The target is a glyoxalase from Micromonospora.

Target sequence: MSRSTTPITWFEIGTDRPEEAEKFYGELFGWTFEEQGSANGGSYRVTGAGGDTGIGGAIRGTDGTSPTYTVFYAEVADVAETCRRAEAAGGRVLVPARTTPSGLTSAHLLDSTGNRLGIFTPPPQQS

Starting nanobody, numbered sequentially along the chain: QVQLQESGGGLVQAGGSLRLSCAASGNISASYDMGWYRQAPGKEREFVAAIAFLDYTNYADSVKGRFTISRDNAKNTVYLQMNSLKPEDTAVYYCASLGGRYWGQGTQVTVSS

Predicted complex (target, then binder):
Amino acid sequence: MSRSTTPITWFEIGTDRPEEAEKFYGELFGWTFEEQGSANGGSYRVTGAGGDTGIGGAIRGTDGTSPTYTVFYAEVADVAETCRRAEAAGGRVLVPARTTPSGLTSAHLLDSTGNRLGIFTPPPQQS
Amino acid sequence: QVQLQESGGGLVQAGGSLRLSCAASGNISASYDMGWYRQAPGKEREFVAAIAFLDYTNYADSVKGRFTISRDNAKNTVYLQMNSLKPEDTAVYYCASLGGRYWGQGTQVTVSS
């Protein structure tokens, strides 16, 4: 099962108008949101996307100095190695690998055509 | 069946401390979002604290500076460290994930004078 172990497990919508975005997705798709954190200059509003299954995601409030975005996060075994492979394949590392206090490492990439995506490490195995 | 299991509740004197834990199992990952809510008798459930993807945190005004949310991704577990407890913190504390898609059964915290 090795090649299929790179699932998309989270999405993120970046905008400097998170309240307006929440209203849009709430009206269009019936999504409900819970505010779950504060980012610098904004909020982090999490949704299960109205379902019992499938991935969840969030609207992230930004400071407006960068373009809005919608990205998926792919779960990878090694963020640093994936960043190197992405550059070798014609992409770029947009936001370098960073590790949070809880041990989660993430990065943002541009693919070879300039589209943005996220990657992060899977949860550690606990067996 | 996806589950969230709270623990660590109990009886404590005002000014004391407790640490709550919420272990996620099944297909729930504590790496995304986890929140703590509480409900006192006769009141609506209220937000306490949340930790979201990439460790963004948020707290209710009534607990800022006294409570700290954290998580250990290796254990798929979220914690709520509660310090300087007051009688008004008495409630059943609930863990939730994926914007409220999943909820635990709750753990009782009772703060006596």

All structures here are model-generated, and all binding effects are predicted from them rather than measured.

## Design 1

Q: How does the nanobody fare with S31E+D55T, in CDR1 and CDR2?

A: It ranks far worse than the start. S31 only grazes target L104, but D55 hydrogen-bonds to target T100 and S102. Threonine may be unable to keep those bonds, though the design has no reliable pose and either swap could be responsible.

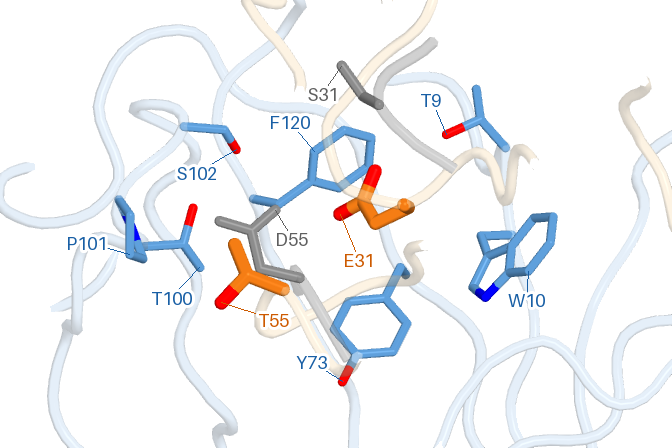
S31E+D55T overlaid on the earlier pose, with old side chains gray, new ones orange and target residues, including W10, T100 and S102, blue. These views use one predicted model apiece and draw its polar contacts as dashes; the text counts only contacts that most of the models share.

## Design 2

Q: What does I51Q+F53K do in CDR2?

A: Predicted affinity falls far below the start's. I51 merely brushes target Q36, whereas F53 nestles among target W10, Y44, Y73, L104 and F120. No dependable pose emerges, but a charged lysine probably suits this hydrophobic pocket poorly.

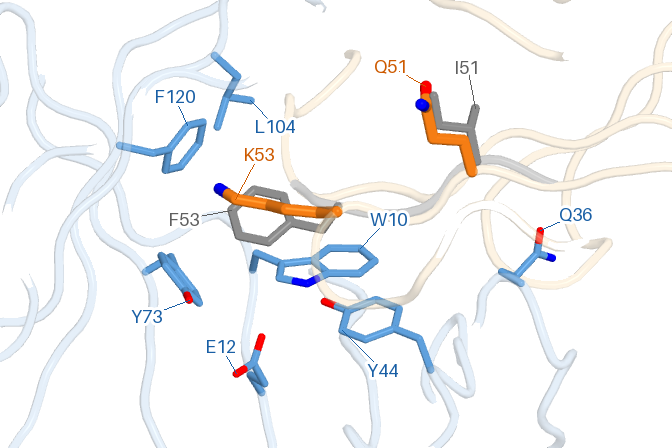
I51Q+F53K overlaid on the earlier pose, near target W10, Q36 and Y73.

## Design 3

Q: Where does F53I+N58V, also in CDR2, rank?

A: Far lower than the start, with no trustworthy pose. Isoleucine is hydrophobic but lacks the flat ring that F53 offers the target's aromatics. N58, which lies against target Q36 and G37, changes too, so the blame cannot be divided.

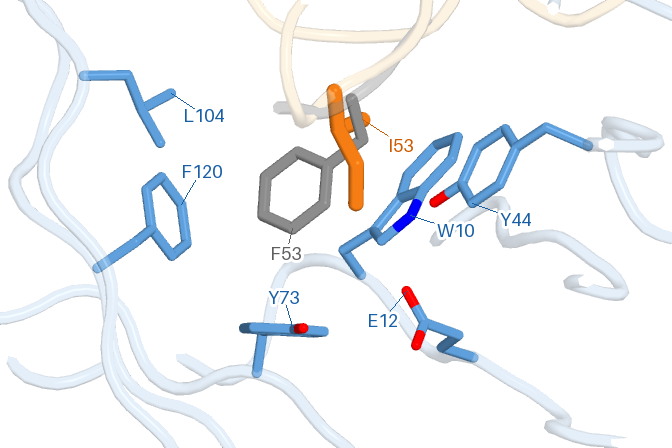
F53I overlaid on the earlier pose, among target W10, Y73 and F120.

## Design 4

Q: What is the effect of L98Q in CDR3?

A: The predicted effect is negative, and the start remains the best design so far. L98 rests on target W10. Glutamine may disturb that contact, but the new pose is too uncertain to tell.

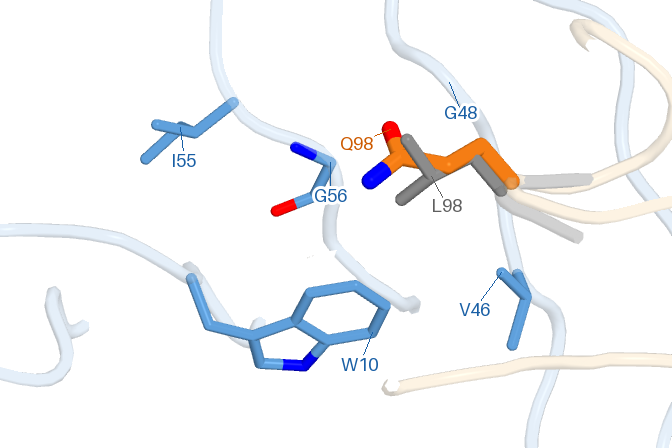
L98Q beside target W10 and V46.

## Design 5

Q: How does Y32D+L98N, in CDR1 and CDR3, compare with the start?

A: It ranks better, and both swaps carry forward. Y32 touches target T9, W10 and F120, and L98 touches target W10, yet neither replacement keeps a steady contact. Instead the pose shifts: binder S31 hydrogen-bonds to target T9, and binder T57 and N73 form backbone bonds with target G37 and S102, respectively. These may outweigh the lost packing, but neither swap can be credited alone.

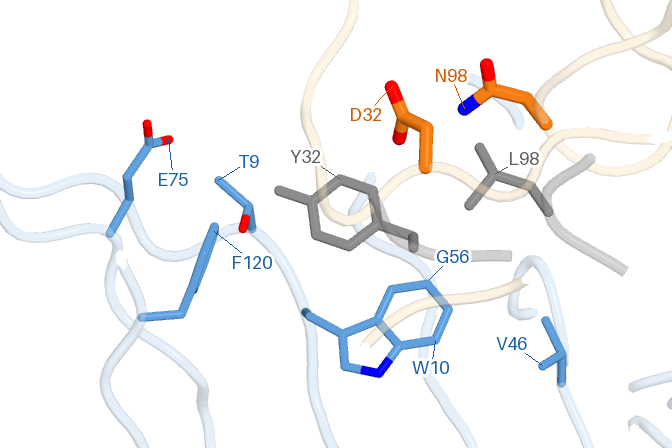
Y32D+L98N near target T9, W10 and F120.

## Design 6

Q: What happens when F53L is added?

A: The design ranks far worse than design 5 and cannot be placed reliably. This single swap isolates F53, which contacts target W10, Y73, L104 and F120. Leucine is also hydrophobic, so the ring's size and shape probably matter.

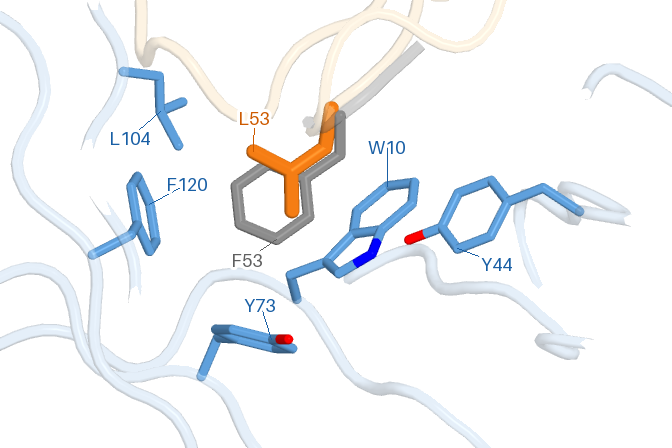
F53L among target W10, Y73, L104 and F120.

## Design 7

Q: How does the CDR2 pair A50L+F53N fare?

A: Predicted affinity falls sharply from design 5, leaving no credible pose. Small, polar asparagine is unlikely to fill the pocket as F53 does. Added bulk at A50, which skims target Q36, may also contribute.

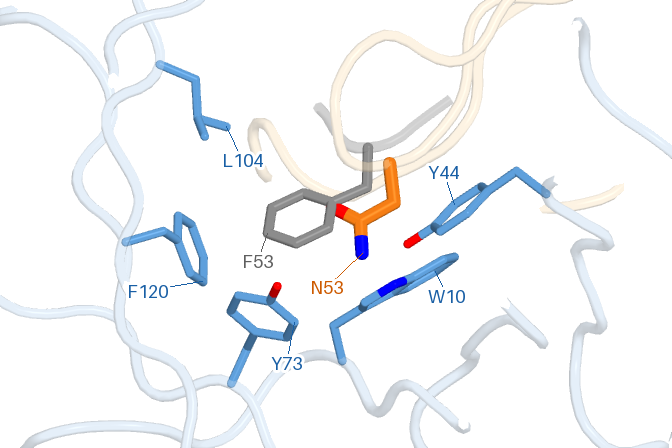
F53N overlaid on the earlier pose, among target W10, Y73 and F120.

## Design 8

Q: What follows from Y56D+R101Y, in CDR2 and CDR3?

A: It ranks far lower than design 5. Y56 leans on target Y44, and R101 on target D52. The swaps remove a ring beside an aromatic and a positive charge beside an acid. Either loss could matter, and no reliable pose settles it.

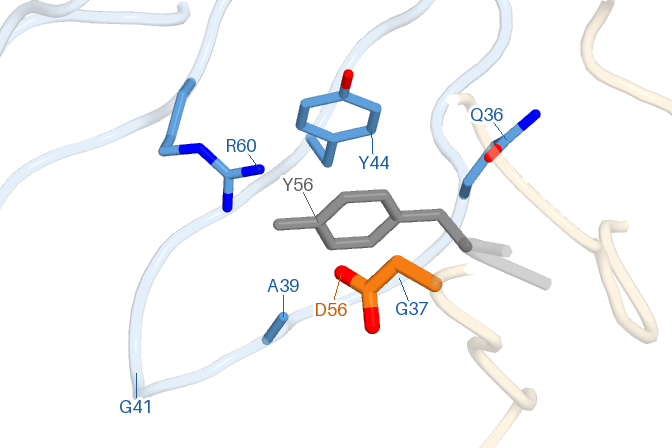
Y56D near target Q36, Y44 and R60.

## Design 9

Q: What follows from Y56W+G99H, in the same two loops?

A: Predicted affinity rises over design 5, making this the best design so far. Tryptophan's larger ring keeps the contact with target Y44 and adds target G37, S38, G42 and S43. Where G99 has no steady partner, histidine meets target V46, T47 and G48, hydrogen-bonding to the G48 backbone. Both swaps plausibly help by covering more surface.

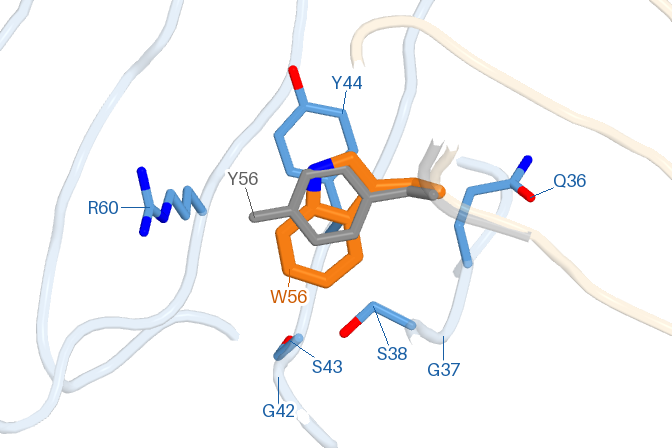
Y56W beside target G37, S38, G42, S43 and Y44.

## Design 10

Q: Where does S31V+L54H, in CDR1 and CDR2, rank?

A: Far lower than design 9, with its placement unresolved. S31 hydrogen-bonds to target T9 and touches target W10, while L54 contacts target T100. Valine has no hydroxyl and histidine is more polar than leucine, so either might be at fault.

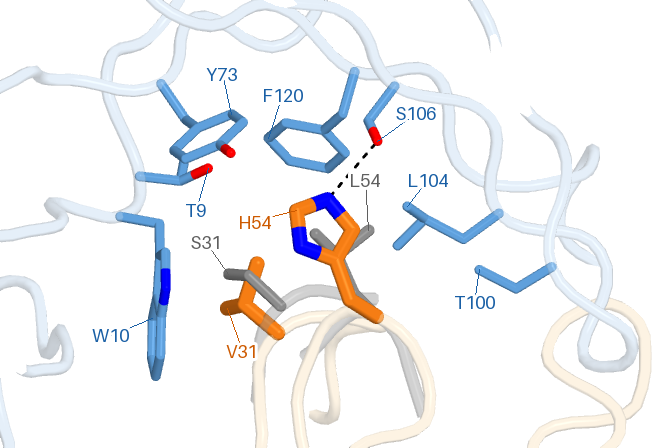
S31V+L54H near target T9, W10 and T100.

## Design 11

Q: What does S29V+R101L do in CDR1 and CDR3?

A: The predicted effect is strongly negative relative to design 9. S29 hardly reaches the target, but R101 lies against target D52 and hydrogen-bonds to its backbone. Leucine's side chain cannot make that bond, a possible cause that no firm pose confirms.

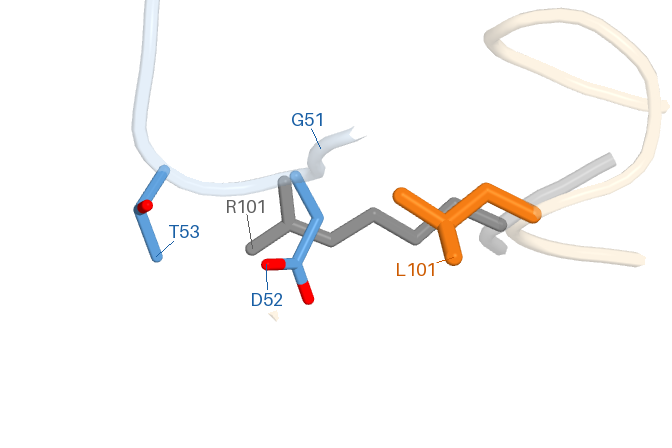
R101L beside target G51, D52 and T53.

## Design 12

Q: How does S31R+F53L compare with design 9?

A: It ranks far worse and lacks a dependable pose. Bulky arginine may disrupt the bonds from S31 to target T9, but design 6 suggests that losing the F53 ring is explanation enough.

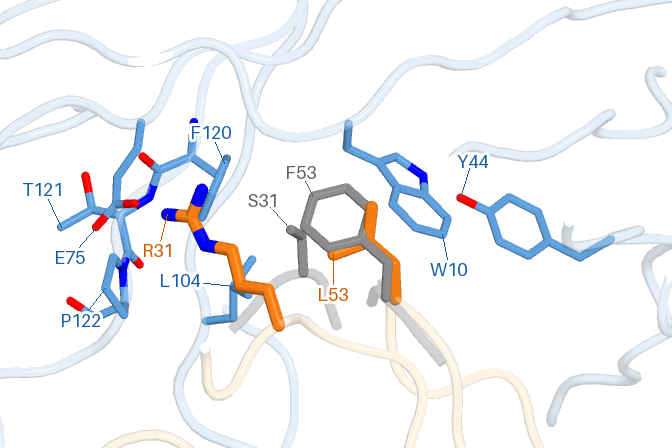
S31R+F53L overlaid on the earlier pose, near target W10, E75 and F120.

## Design 13

Q: What is the effect of D33T in CDR1?

A: The design ranks higher than design 9, and the swap is kept. D33 sits close to target E34, pairing two negative charges. Neutral threonine only grazes target Q36 and V46, so relief of repulsion is the likely benefit. Elsewhere, binder A30 and L54 gain contact with target L104, while binder S31 loses its bonds to target T9.

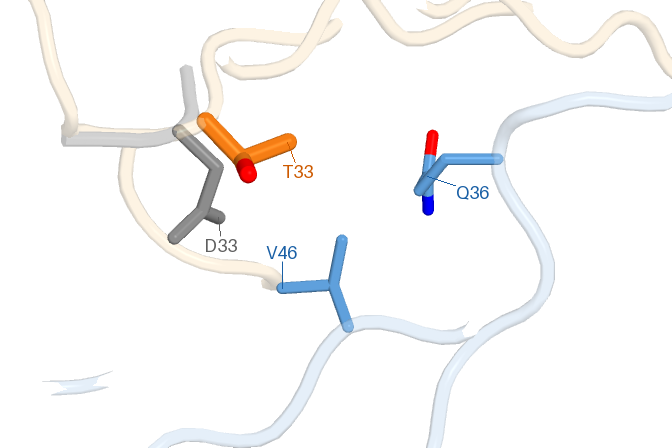
D33T near target Q36 and V46.

## Design 14

Q: What happens with D55L+W56Y in CDR2?

A: Predicted affinity falls steeply from design 13. D55 hydrogen-bonds to target S102, and W56 spans target G37, N40, Y44 and R60. No reliable pose results, but losing a polar group and shrinking the ring could both be costly.

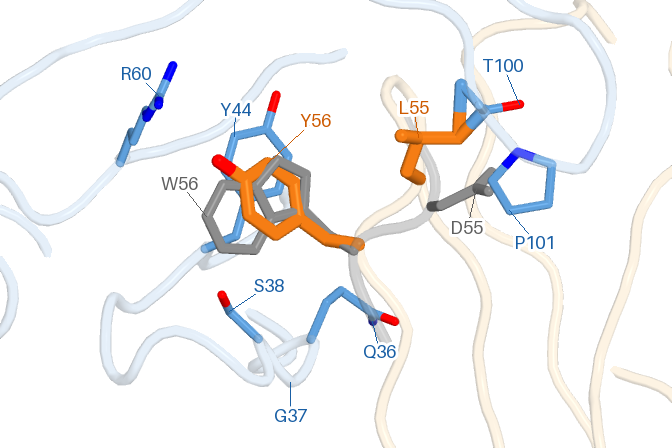
D55L+W56Y near target Y44, R60 and T100.

## Design 15

Q: How does S31D fare in CDR1?

A: It ranks worse than design 13. Serine and aspartate both touch target W10, so the local contact does not explain this. Farther away, binder T57 loses backbone bonds to target Q36, S38 and A39, perhaps outweighing a new bond from binder H99 to target E34.

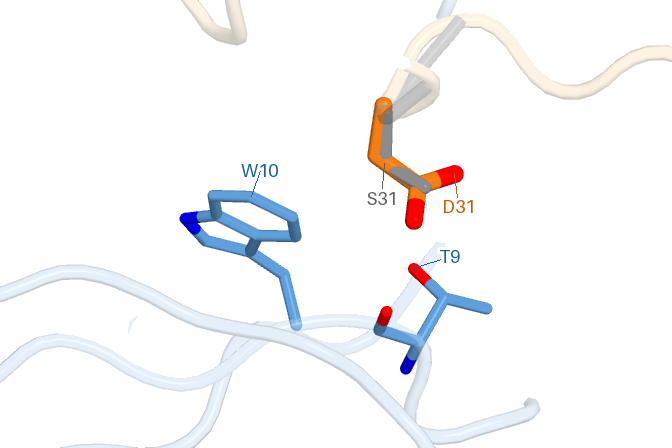
S31D beside target T9 and W10.

## Design 16

Q: What does W56Y do on its own?

A: Against design 13, the predicted effect is negative. Tyrosine keeps target Y44 but trades target G37, N40 and R60 for Q36 and S38. Binder A30 and L54 also lose packing. Although hydrogen bonds appear elsewhere, tryptophan seems to support a better overall fit.

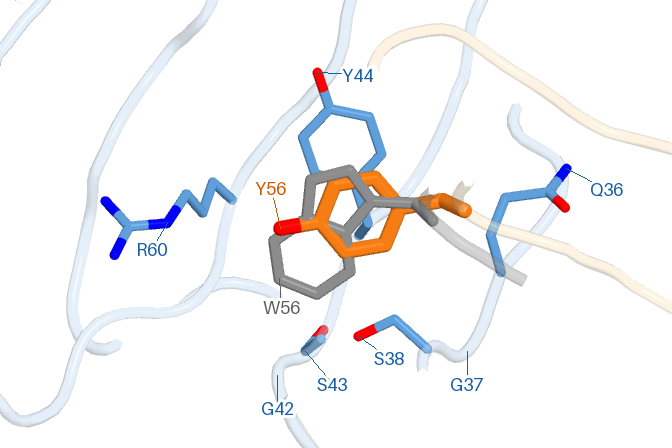
W56Y among target Q36, S38, Y44 and R60.

## Design 17

Q: Where does D55Y rank?

A: Far lower than design 13, with no convincing pose. Compact D55 touches target T100 and hydrogen-bonds to both the backbone and side chain of target S102. Tyrosine is probably too long and bulky to reproduce that geometry.

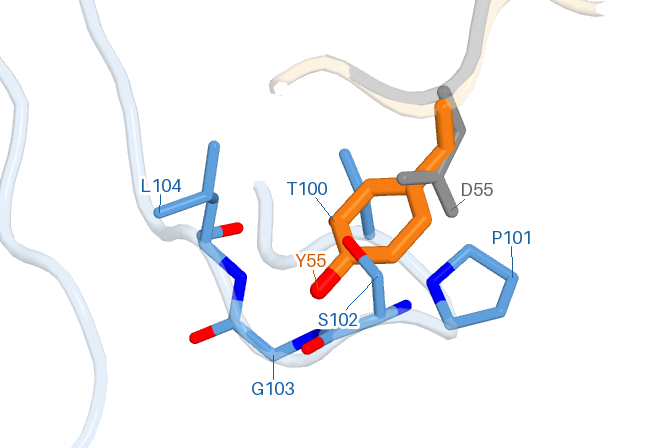
D55Y overlaid on the earlier pose, beside target T100, P101 and S102.

## Design 18

Q: How does W56F compare with design 13?

A: Predicted affinity falls. Phenylalanine retains target Y44 and R60 but exchanges target G37 and N40 for Q36 and S38, and binder A30 and L54 again lose packing. The resemblance to design 16 suggests that ring size matters more than tyrosine's hydroxyl.

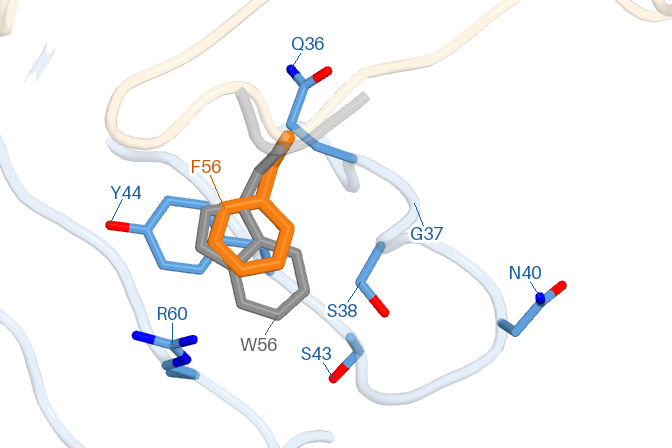
W56F among target Q36, N40, Y44 and R60.

## Design 19

Q: What comes of A50T+L54F in CDR2?

A: It ranks worse than design 13. T50 gains a hydrogen bond to target Q36, and F54 keeps target L104 and S106 while trading target T100 for Y73. Binder F53 loses its own contact with target Y73, so the neighboring rings may compete, though neither swap is tested alone.

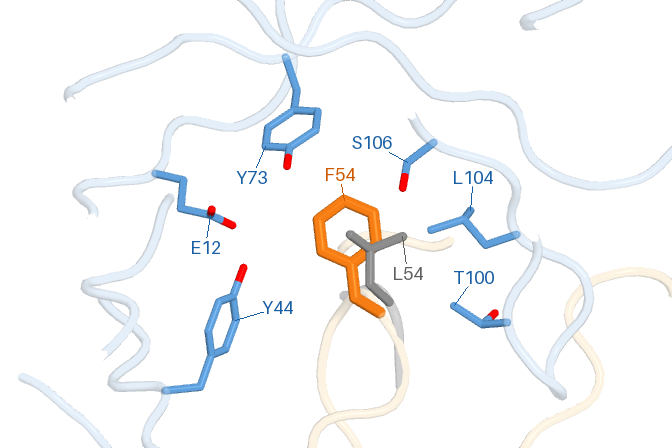
L54F near target Y73, T100, L104 and S106.

## What the predictions favor

The overall best is design 13, carrying Y32D+D33T+Y56W+L98N+G99H. It ranks far better than the start, and its interface is predicted with moderate confidence.

Final sequence: QVQLQESGGGLVQAGGSLRLSCAASGNISASDTMGWYRQAPGKEREFVAAIAFLDWTNYADSVKGRFTISRDNAKNTVYLQMNSLKPEDTAVYYCASNHGRYWGQGTQVTVSS

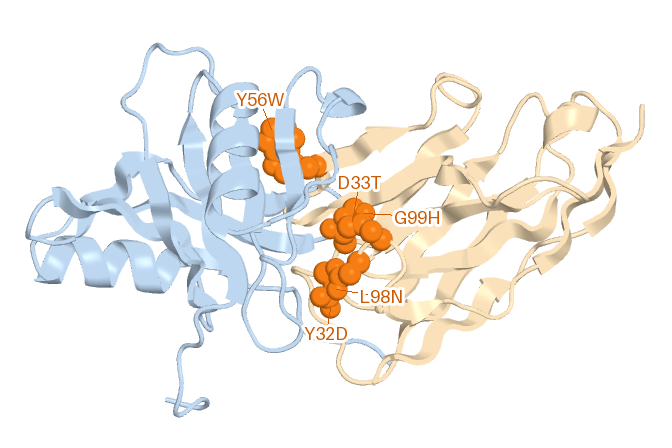
The final complex, with the target pale blue, the binder pale orange and side chains that differ from the start as orange spheres.

CDR2 carries much of the modelled interface. The predictions favor phenylalanine at binder position 53 against target W10, Y73, L104 and F120, a compact hydrogen-bonding aspartate at 55 beside target S102, and tryptophan at 56 across target Y44 and R60. In support, binder L54 contacts target L104, binder T57 and framework N73 supply backbone bonds, and binder R101 forms a salt bridge with target D52. Binder position 33 does better with neutral threonine than with an acid near target E34.

The predictions argue against non-aromatic residues at binder position 53, bulk at 55, smaller rings at 56 and aspartate at 31. They also lean toward keeping binder L54 and R101, although those are only changed alongside other swaps.